Student: The target is a bacterial PemK/MazF family toxin from a type II toxin-antitoxin system, and the binder is an antibody Fv.

Target: MRLHRGDIVLVPFPFTDLSSKKVRPALIISSDPQEEDIVLIFISSVIPPNISHYDYLLKLSHPNFLISGLKTTSIFKTRKILTLNRLQVVRYLGHLTLDIQSEIDERLALSMGLK

Starting design: VH: EVQLVESGGGLVQPGGSLRLSCAASGFTLSDDEIHWVRQAPGKGLEWVGWILPNRDRTNYADSVKGRFTISADTSKNTAYLQMNSLRAEDTAVYYCARLDPYPEKPDDYDAWLLYWGQGTLVTVSS VL: DIQMTQSPSSLSASVGDRVTITCRASQDNIAVLAWYQQKPGKAPKLLIYSADNLESGVPSRFSGSGSGTDFTLTISSLQPEDFATYYCQQLLFSGPTFGQGTKVEIK

Backbone model:
């Protein structure tokens, strides 16, 4: 029931073709318990050859990787922002430690034009 | 081989308490969601709650919130269901089940209740 | 809560019959749906995961289909060991829910 900023969850993935019913990991970046909606960014295991300065790569070798609940090296895409009703969350996977959250916060500020 | 074995069921009076155990073997309990599911005699399946032991997170059905508590002791590879303020409608066979993602490709996070125990009967009666 | 409504609640069928069971969700966009078989005195057994994927060791006469709010379990040629109760289940963080069950009986 309780969902917090920094939690990693599974959510329905909104494809351009909604015929696919895939779940994807996402990071909660805003959760107000008095609101129905939460704000998230998507996480992908598809690693491009050139990583955008808007994105954060969390490597499997990172000492704080395991608490995230992710299965493999993953990229946090701060330009892929989604608002979702909290009732649509499928599963809780884990959460980020403060060091990783700080890296992502820097990139999110860039993505939103605040830096 | 993955196994789950429930124990601790029995007869208890209304208002009483009972603790069920779910002993796991063939896997490490801390990495997986463990669910409790009950079935009243002659009725369908009803979800009770789950625990994710390595994250110390739980969730409960509204029908049992505030009365039931799910916990785990990873050193004993065992999950528990503490049932308090029991009511006649809590009479059921209680199963524990493992929610485990099917390990295939990166980005495959599908999950289902694959492994189930045999169940333990709880009867709440005067 | 998402409610899962199965239909029919029971049916009688003969060996060799094609059997179809439906499951309807009260809300759209069900991302994770499974089908279980349960025989008297036994724990449920997973048949179908992710709406249409057959679990290992489950006979190919079982199949699942559907998306959105409407899902179907089909048994193409009913066998004596298939007389059981079948449940659909959705999984959400807020709480998984099961359908009411469909009992398949010998005619």
């Amino acid at each position: 029931m309780r969902l917090h900023r920094g939690d990693i969850v599974l959510v329905p993935f909104p494809f351009t073709d909604l015929s696919s019913k895939k779940v994807r990991p996402a990071l909660i970046i805003s959760s107000d318990p008095q609101e129905e909606d939460i704000v998230l960014i998507f996480i992908s295991s598809v690693i491009p050859p050139n990583i955008s300065h808007y994105d954060y790569l969390l490597k499997l070798s990172h000492p704080n990787f395991l608490i995230s609940g992710l299965k493999t090296t993953s990229i946090f895409k701060t330009r892929k922002i989604l608002t979702l009703n909290r009732l649509q969350v499928v599963r809780y996977l884990g959460h980020l430690t403060l060091d990783i959250q700080s890296e992502i916060d820097e990139r999110l500020a860039l993505s939103m034009g605040l830096k | 081989e993955v196994q789950l074995v429930e124990s601790g069921g029995g007869l208890v009076q209304p208002g009483g308490s009972l603790r069920l155990s779910c002993a796991a073997s063939g896997f490490t309990l801390s990495d997986d969601e463990i669910h409790w599911v009950r079935q009243a005699p002659g009725k369908g399946l009803e979800w009770v709650g789950w625990i994710l032991p390595n994250r110390d997170r739980t969730n409960y059905a509204d029908s049992v919130k505030g009365r039931f508590t799910i916990s785990a002791d990873t050193s004993k590879n065992t999950a528990y269901l503490q049932m308090n303020s029991l009511r006649a409608e809590d009479t059921a066979v209680y199963y524990c089940a493992r929610l485990d993602p099917y390990p295939e490709k990166p980005d495959d996070y599908d999950a289902w209740l694959l492994y189930w125990g045999q169940g333990t009967l709880v009867t709440v009666s005067s | 809560d998402i409610q899962m409504t199965q239909s029919p609640s029971s049916l009688s069928a003969s060996v060799g019959d094609r059997v179809t069971i439906t499951c309807r969700a009260s809300q759209d966009n069900i991302a994770v749906l499974a089908w279980y078989q349960q025989k008297p005195g036994k724990a449920p057994k997973l048949l179908i995961y992710s709406a249409d994927n057959l679990e290992s060791g489950v006979p190919s006469r079982f199949s699942g289909s559907g998306s959105g709010t409407d899902f179907t379990l089909t048994i193409s040629s009913l066998q004596p060991e298939d007389f059981a109760t079948y449940y659909c289940q959705q999984l959400l963080f807020s709480g998984p829910t099961f359908g009411q069950g469909t009992k398949v009986e010998i005619k």

How does this design sit on the toxin?

Tutor: All the structures and binding changes here are computed, not measured. Numbering is sequential along each chain, with HC and LC marking the antibody's heavy and light chains.

HC Tyr109 lies against target Leu10, Pro25, Leu70, Lys71 and Leu93. HC Leu52, Arg55 and Arg57 gather around target Tyr92, with HC Arg57 also forming a salt bridge to target Asp7. Target Arg91 meets HC Leu99 and pairs with HC Glu33, while LC Phe93 makes backbone hydrogen bonds to target Val89 and Val90.

Student: In the model, does HC L99E/LC V32T tighten or loosen the complex?

Tutor: It loosens the modelled complex, so the starting design stays. HC Glu99 forms a salt bridge with target Arg91 where leucine packed against it, and LC Thr32 loses valine's faint contact with target Val23 and Val90. The charge pair may not repay the cost of stripping water from glutamate, though either substitution could be responsible.

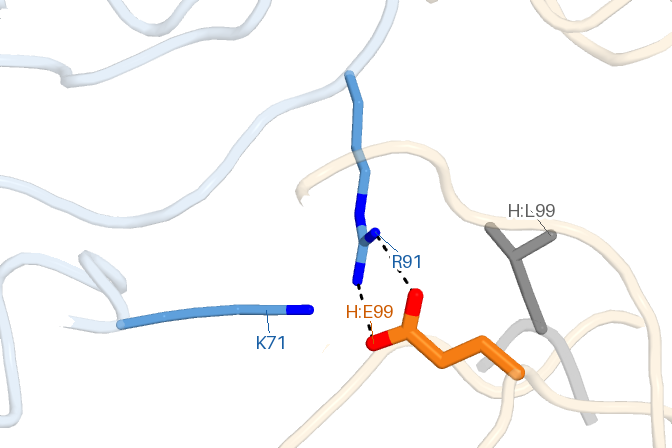
HC L99E near target Lys71 and Arg91, with the old side chain gray, the new one orange and target residues blue. These views use one predicted model apiece and draw its polar contacts as dashes; only those that persist from model to model count as bonds in the text.

Student: Is complex formation favoured or disfavoured by HC L99Y/LC V32L?

Tutor: Neither; the prediction is about the same, and the pair is not kept. HC Tyr99 rests on target Arg91 as leucine did, and the longer LC Leu32 settles against target Val23 and Val90. HC Arg57 loses its hydrogen bond to the target Arg2 backbone, perhaps offsetting the added packing.

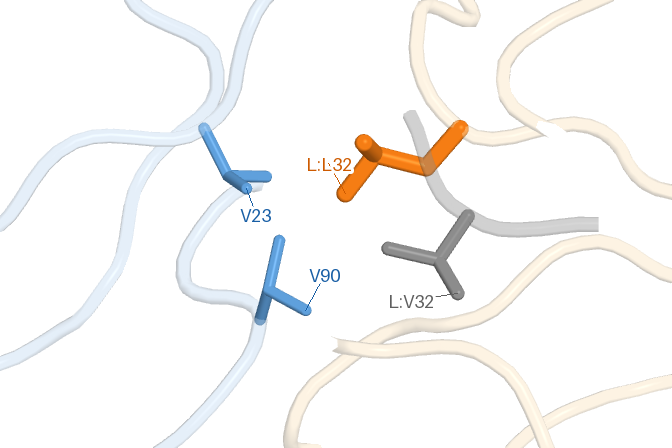
LC V32L beside target Val23 and Val90.

Student: Is binding gained or reduced with HC L52E/LC F93T?

Tutor: Predicted binding is greatly reduced. HC Leu52 lay against target Tyr92, and LC Phe93 against target Met1, Leu3, Val89, Arg91 and Tyr92. Polar replacements plausibly suit that surface poorly, but this candidate cannot be placed reliably, so its contacts are unknown.

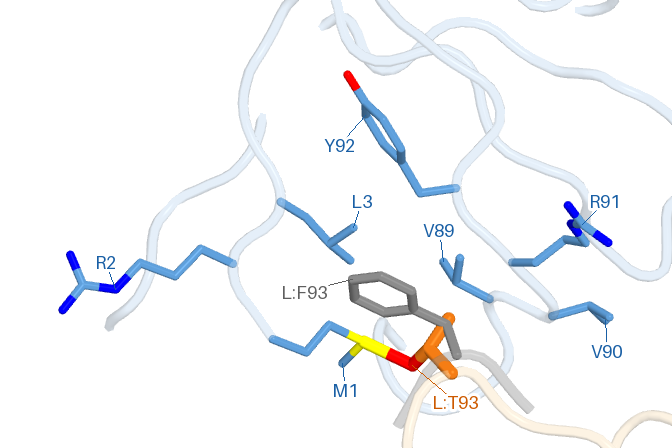
LC F93T with target Met1, Leu3 and Val89 through Tyr92.

Student: For HC R55Q/P101T, in which direction does binding move, if at all?

Tutor: Upward: predicted binding improves, making this the best design so far. HC Gln55 keeps arginine's packing on target Ile67, Tyr92 and Gly94, and trades hydrogen bonds to the target Leu66 and Leu93 backbones for bonds to Tyr92 and His95. An amide both donates and accepts hydrogen bonds, which may suit this site. HC Thr101, like proline, only grazes target Lys71, but neighbouring HC Tyr102 gains a backbone bond to that lysine. Either substitution could be helping.

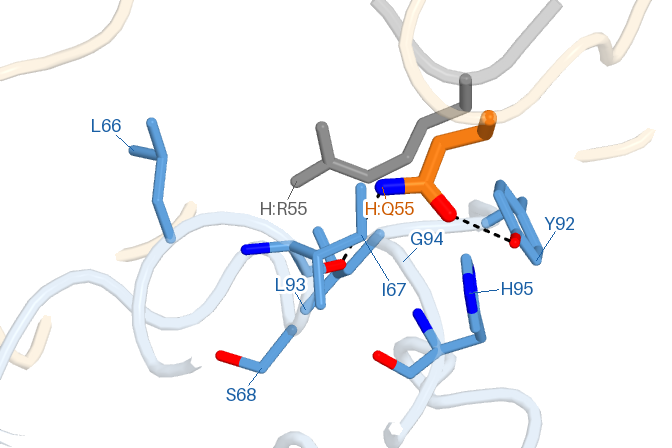
HC R55Q among target Ile67, Tyr92, Gly94 and His95.

Student: What happens to predicted affinity with HC Q55E/P106D?

Tutor: Predicted affinity falls sharply. HC Glu55 still bonds to target Tyr92 and His95 but loses the bonds to the Ile67 and His95 backbones, probably because a carboxylate cannot donate them. HC Asp106 gives up proline's contact with target Thr72. The antibody also shifts, and HC Tyr102 and Lys105 lose their backbone bonds to target Lys71.

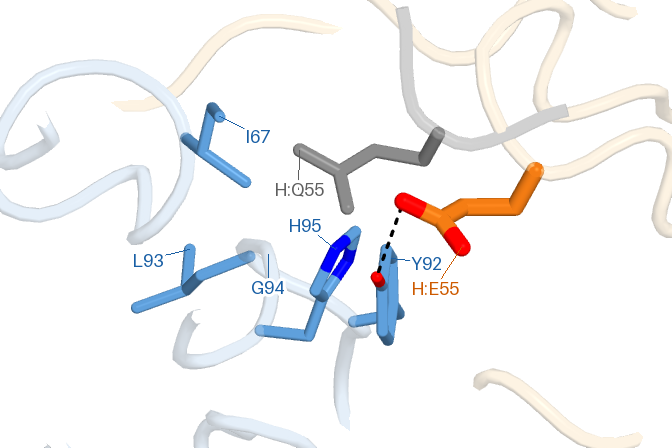
HC Q55E with target Ile67, Tyr92 and His95.

Student: Is HC P106H/LC D28E a stronger or weaker binder than the best design so far?

Tutor: A weaker one, by prediction. HC His106 loses proline's hold on target Thr72, and the backbones of HC Tyr102, Lys105 and Asp108 release target Lys71. Proline's rigidity may help shape this loop. LC position 28 makes no lasting target contact with either side chain.

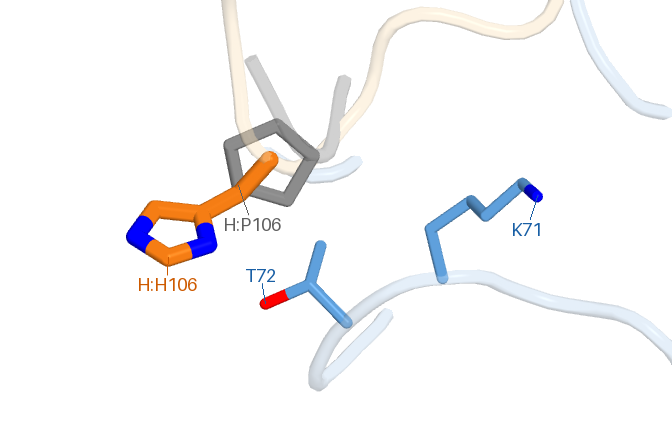
HC P106H near target Lys71 and Thr72.

Student: Does HC R57L/D107E tighten or loosen the modelled complex?

Tutor: It loosens it in the model. HC Leu57 still touches target Tyr92, but arginine's salt bridge to target Asp7, hydrogen bond to His4 and packing on Met1 are gone. HC position 107 only brushes target Ser45 before and after, so losing arginine's charged tip is the likelier cause.

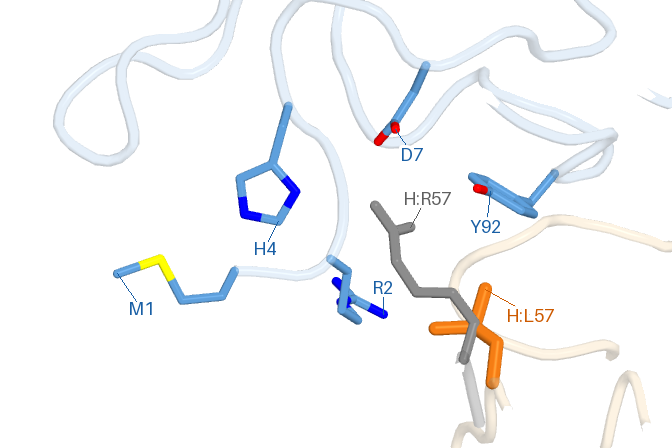
HC R57L with target Met1, His4, Asp7 and Tyr92.

Student: Does LC I30E/F93V favour or disfavour complex formation?

Tutor: Formation is predicted to be favoured, and this becomes the best design so far. LC Val93 gives up the ring's packing on target Met1, Leu3 and Val90, but its backbone now bonds to Val89 as well as Val90. A compact, branched residue may suit this strand-like pairing. LC Glu30, like isoleucine, hardly reaches target Lys21, although their opposite charges could attract. HC Thr101 also gains a backbone bond to target Lys71. The substitutions' contributions cannot be separated.

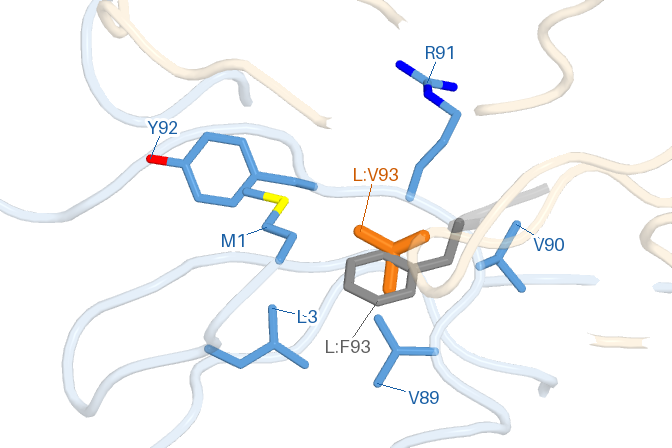
LC F93V with target Met1, Leu3, Val89, Val90 and Arg91.

Student: On this new background, is binding gained or reduced with HC L99E/LC V32T?

Tutor: Predicted binding is reduced by a wide margin. HC Glu99 again exchanges packing on target Arg91 for a salt bridge, while LC Thr32 keeps valine's contact with target Val90. HC Thr101, Tyr102 and Lys105 lose their backbone bonds to target Lys71, suggesting that the loop is disturbed.

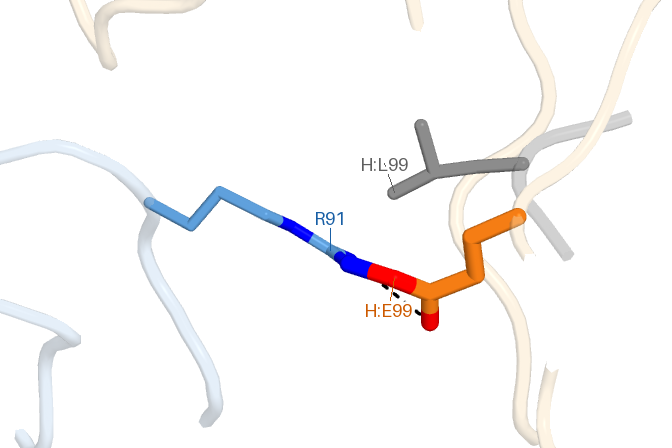
HC L99E beside target Arg91.

Student: Which way, if any, does binding go with HC L99E/D108Y?

Tutor: Downward: computed binding deteriorates greatly. Here HC Glu99 keeps the packing on target Arg91 and adds the salt bridge, so lost packing cannot be the whole explanation. HC Tyr108 finds no stable contact, whereas the aspartate's backbone bonded to target Lys71. HC Thr101 and Tyr102 also let go of that lysine.

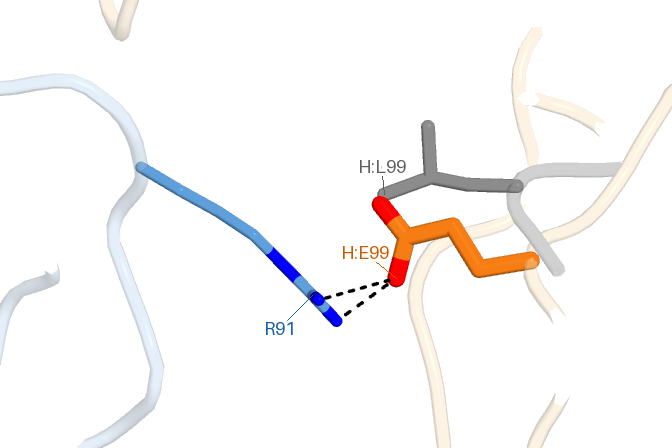
HC L99E and target Arg91.

Student: How does predicted affinity respond to HC P103E/LC D52W?

Tutor: Predicted affinity falls. HC Pro103 only skimmed target Lys71, LC Asp52 had no persistent contact, and neither replacement engages the target. Elsewhere, HC Asp107 loses a hydrogen bond to target Ser45 and HC Ala111 leaves target Arg91. Contacts at the substituted positions do not explain the result.

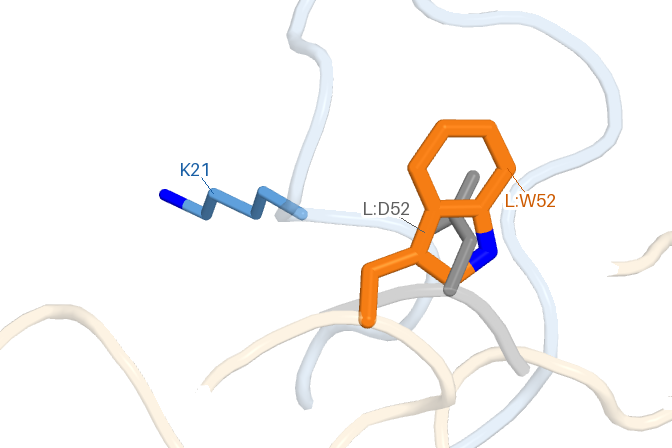
LC D52W with target Lys21.

Student: Does HC T58Q/Y109L bind more strongly or more weakly than the best design so far?

Tutor: Far more weakly, in the model. HC Tyr109 spanned a largely nonpolar patch and hydrogen-bonded to target Lys71 and Arg91, whereas leucine retains only the contact with target Leu10. HC Gln58 loses just a marginal touch on target Met1, so the missing ring and hydroxyl probably matter most.

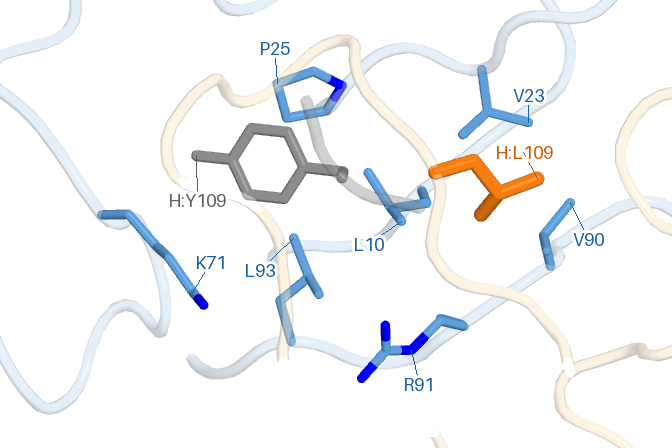
HC Y109L among target Leu10, Pro25, Lys71, Arg91 and Leu93.

Student: Is the modelled complex tighter or looser with HC P103L/D108Y?

Tutor: Neither; modelled binding is about unchanged, and the pair is not kept. HC Leu103 rests on target Thr72, where proline had only glanced off Lys71, and HC Tyr108 lies against target Phe13, Lys22 and Arg24. This new packing may compensate for the loop's lost backbone bonds to target Lys71.

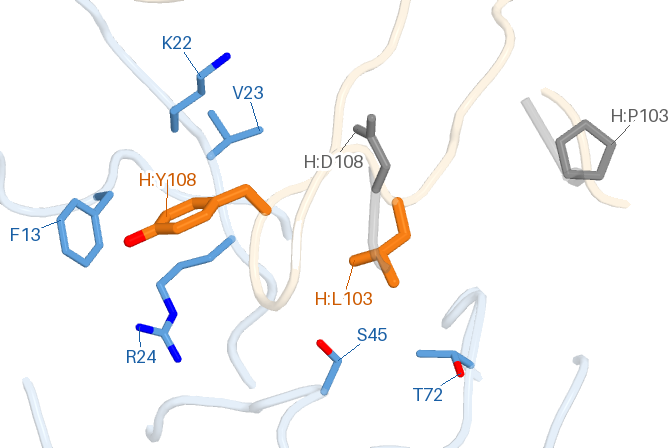
HC P103L/D108Y with target Phe13, Lys22, Arg24 and Thr72, the old binder laid onto the new pose.

Student: Is complex formation favoured or disfavoured by HC L99E/P103L?

Tutor: Strongly disfavoured, according to the prediction. HC Glu99 keeps the packing on target Arg91 and adds a salt bridge, and HC Leu103 makes fuller contact with target Lys71. However, HC Asn59 detaches from target Met1, and HC Thr101 loses its backbone bond to target Lys71. Because HC P103L and D108Y are tolerated together but each fares badly with HC L99E, glutamate is the likely liability.

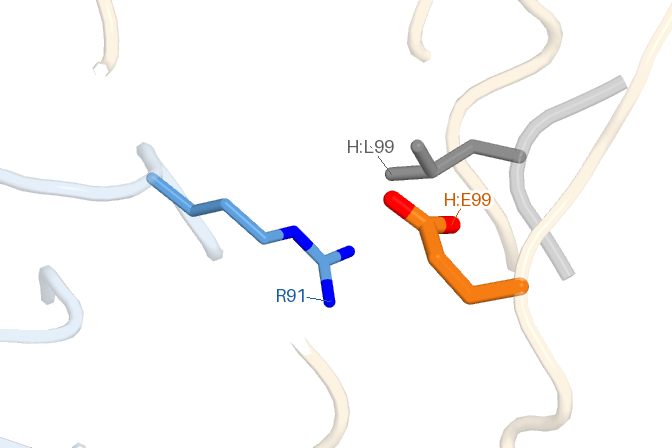
HC L99E next to target Arg91.

Student: Which design is best overall?

Tutor: The one carrying HC R55Q/P101T and LC I30E/F93V. It is predicted to bind far better than the start, with moderate confidence in its interface.

Final design: VH: EVQLVESGGGLVQPGGSLRLSCAASGFTLSDDEIHWVRQAPGKGLEWVGWILPNQDRTNYADSVKGRFTISADTSKNTAYLQMNSLRAEDTAVYYCARLDTYPEKPDDYDAWLLYWGQGTLVTVSS VL: DIQMTQSPSSLSASVGDRVTITCRASQDNEAVLAWYQQKPGKAPKLLIYSADNLESGVPSRFSGSGSGTDFTLTISSLQPEDFATYYCQQLLVSGPTFGQGTKVEIK

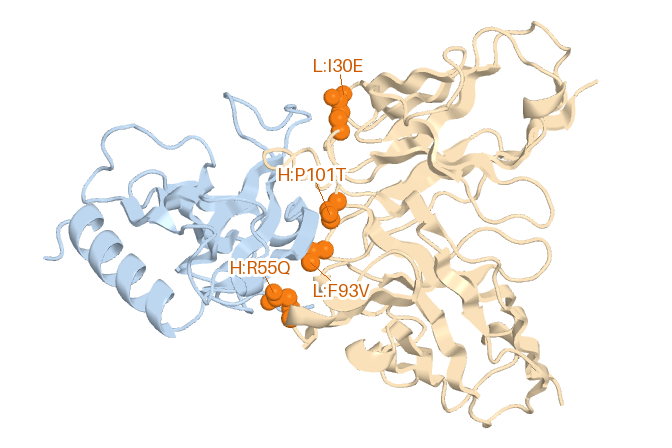
The whole final complex, with the target pale blue, the binder pale orange and side chains that differ from the start as orange spheres.

Student: What does this target want from a binder?

Tutor: The substitutions come in pairs, so individual preferences are inferred. The predictions favour tyrosine at HC 109 over the patch around target Leu10 and Pro25, arginine at HC 57 opposite target Asp7, and a neutral amide at HC 55 beside target Ile67 and His95. At LC 93, a compact nonpolar valine suffices for backbone pairing with target Val89 and Val90, here accompanied by LC Glu30. They also favour an HC loop, carrying Thr101 and Pro106, that offers its backbone to target Lys71.

They disfavour glutamate at HC 55, making HC 52 and LC 93 polar together, and giving up the bonds to target Lys71 without compensating packing. At HC 99 they favour an uncharged side chain such as leucine or tyrosine against target Arg91: every candidate with glutamate there is predicted to bind worse, despite the salt bridge.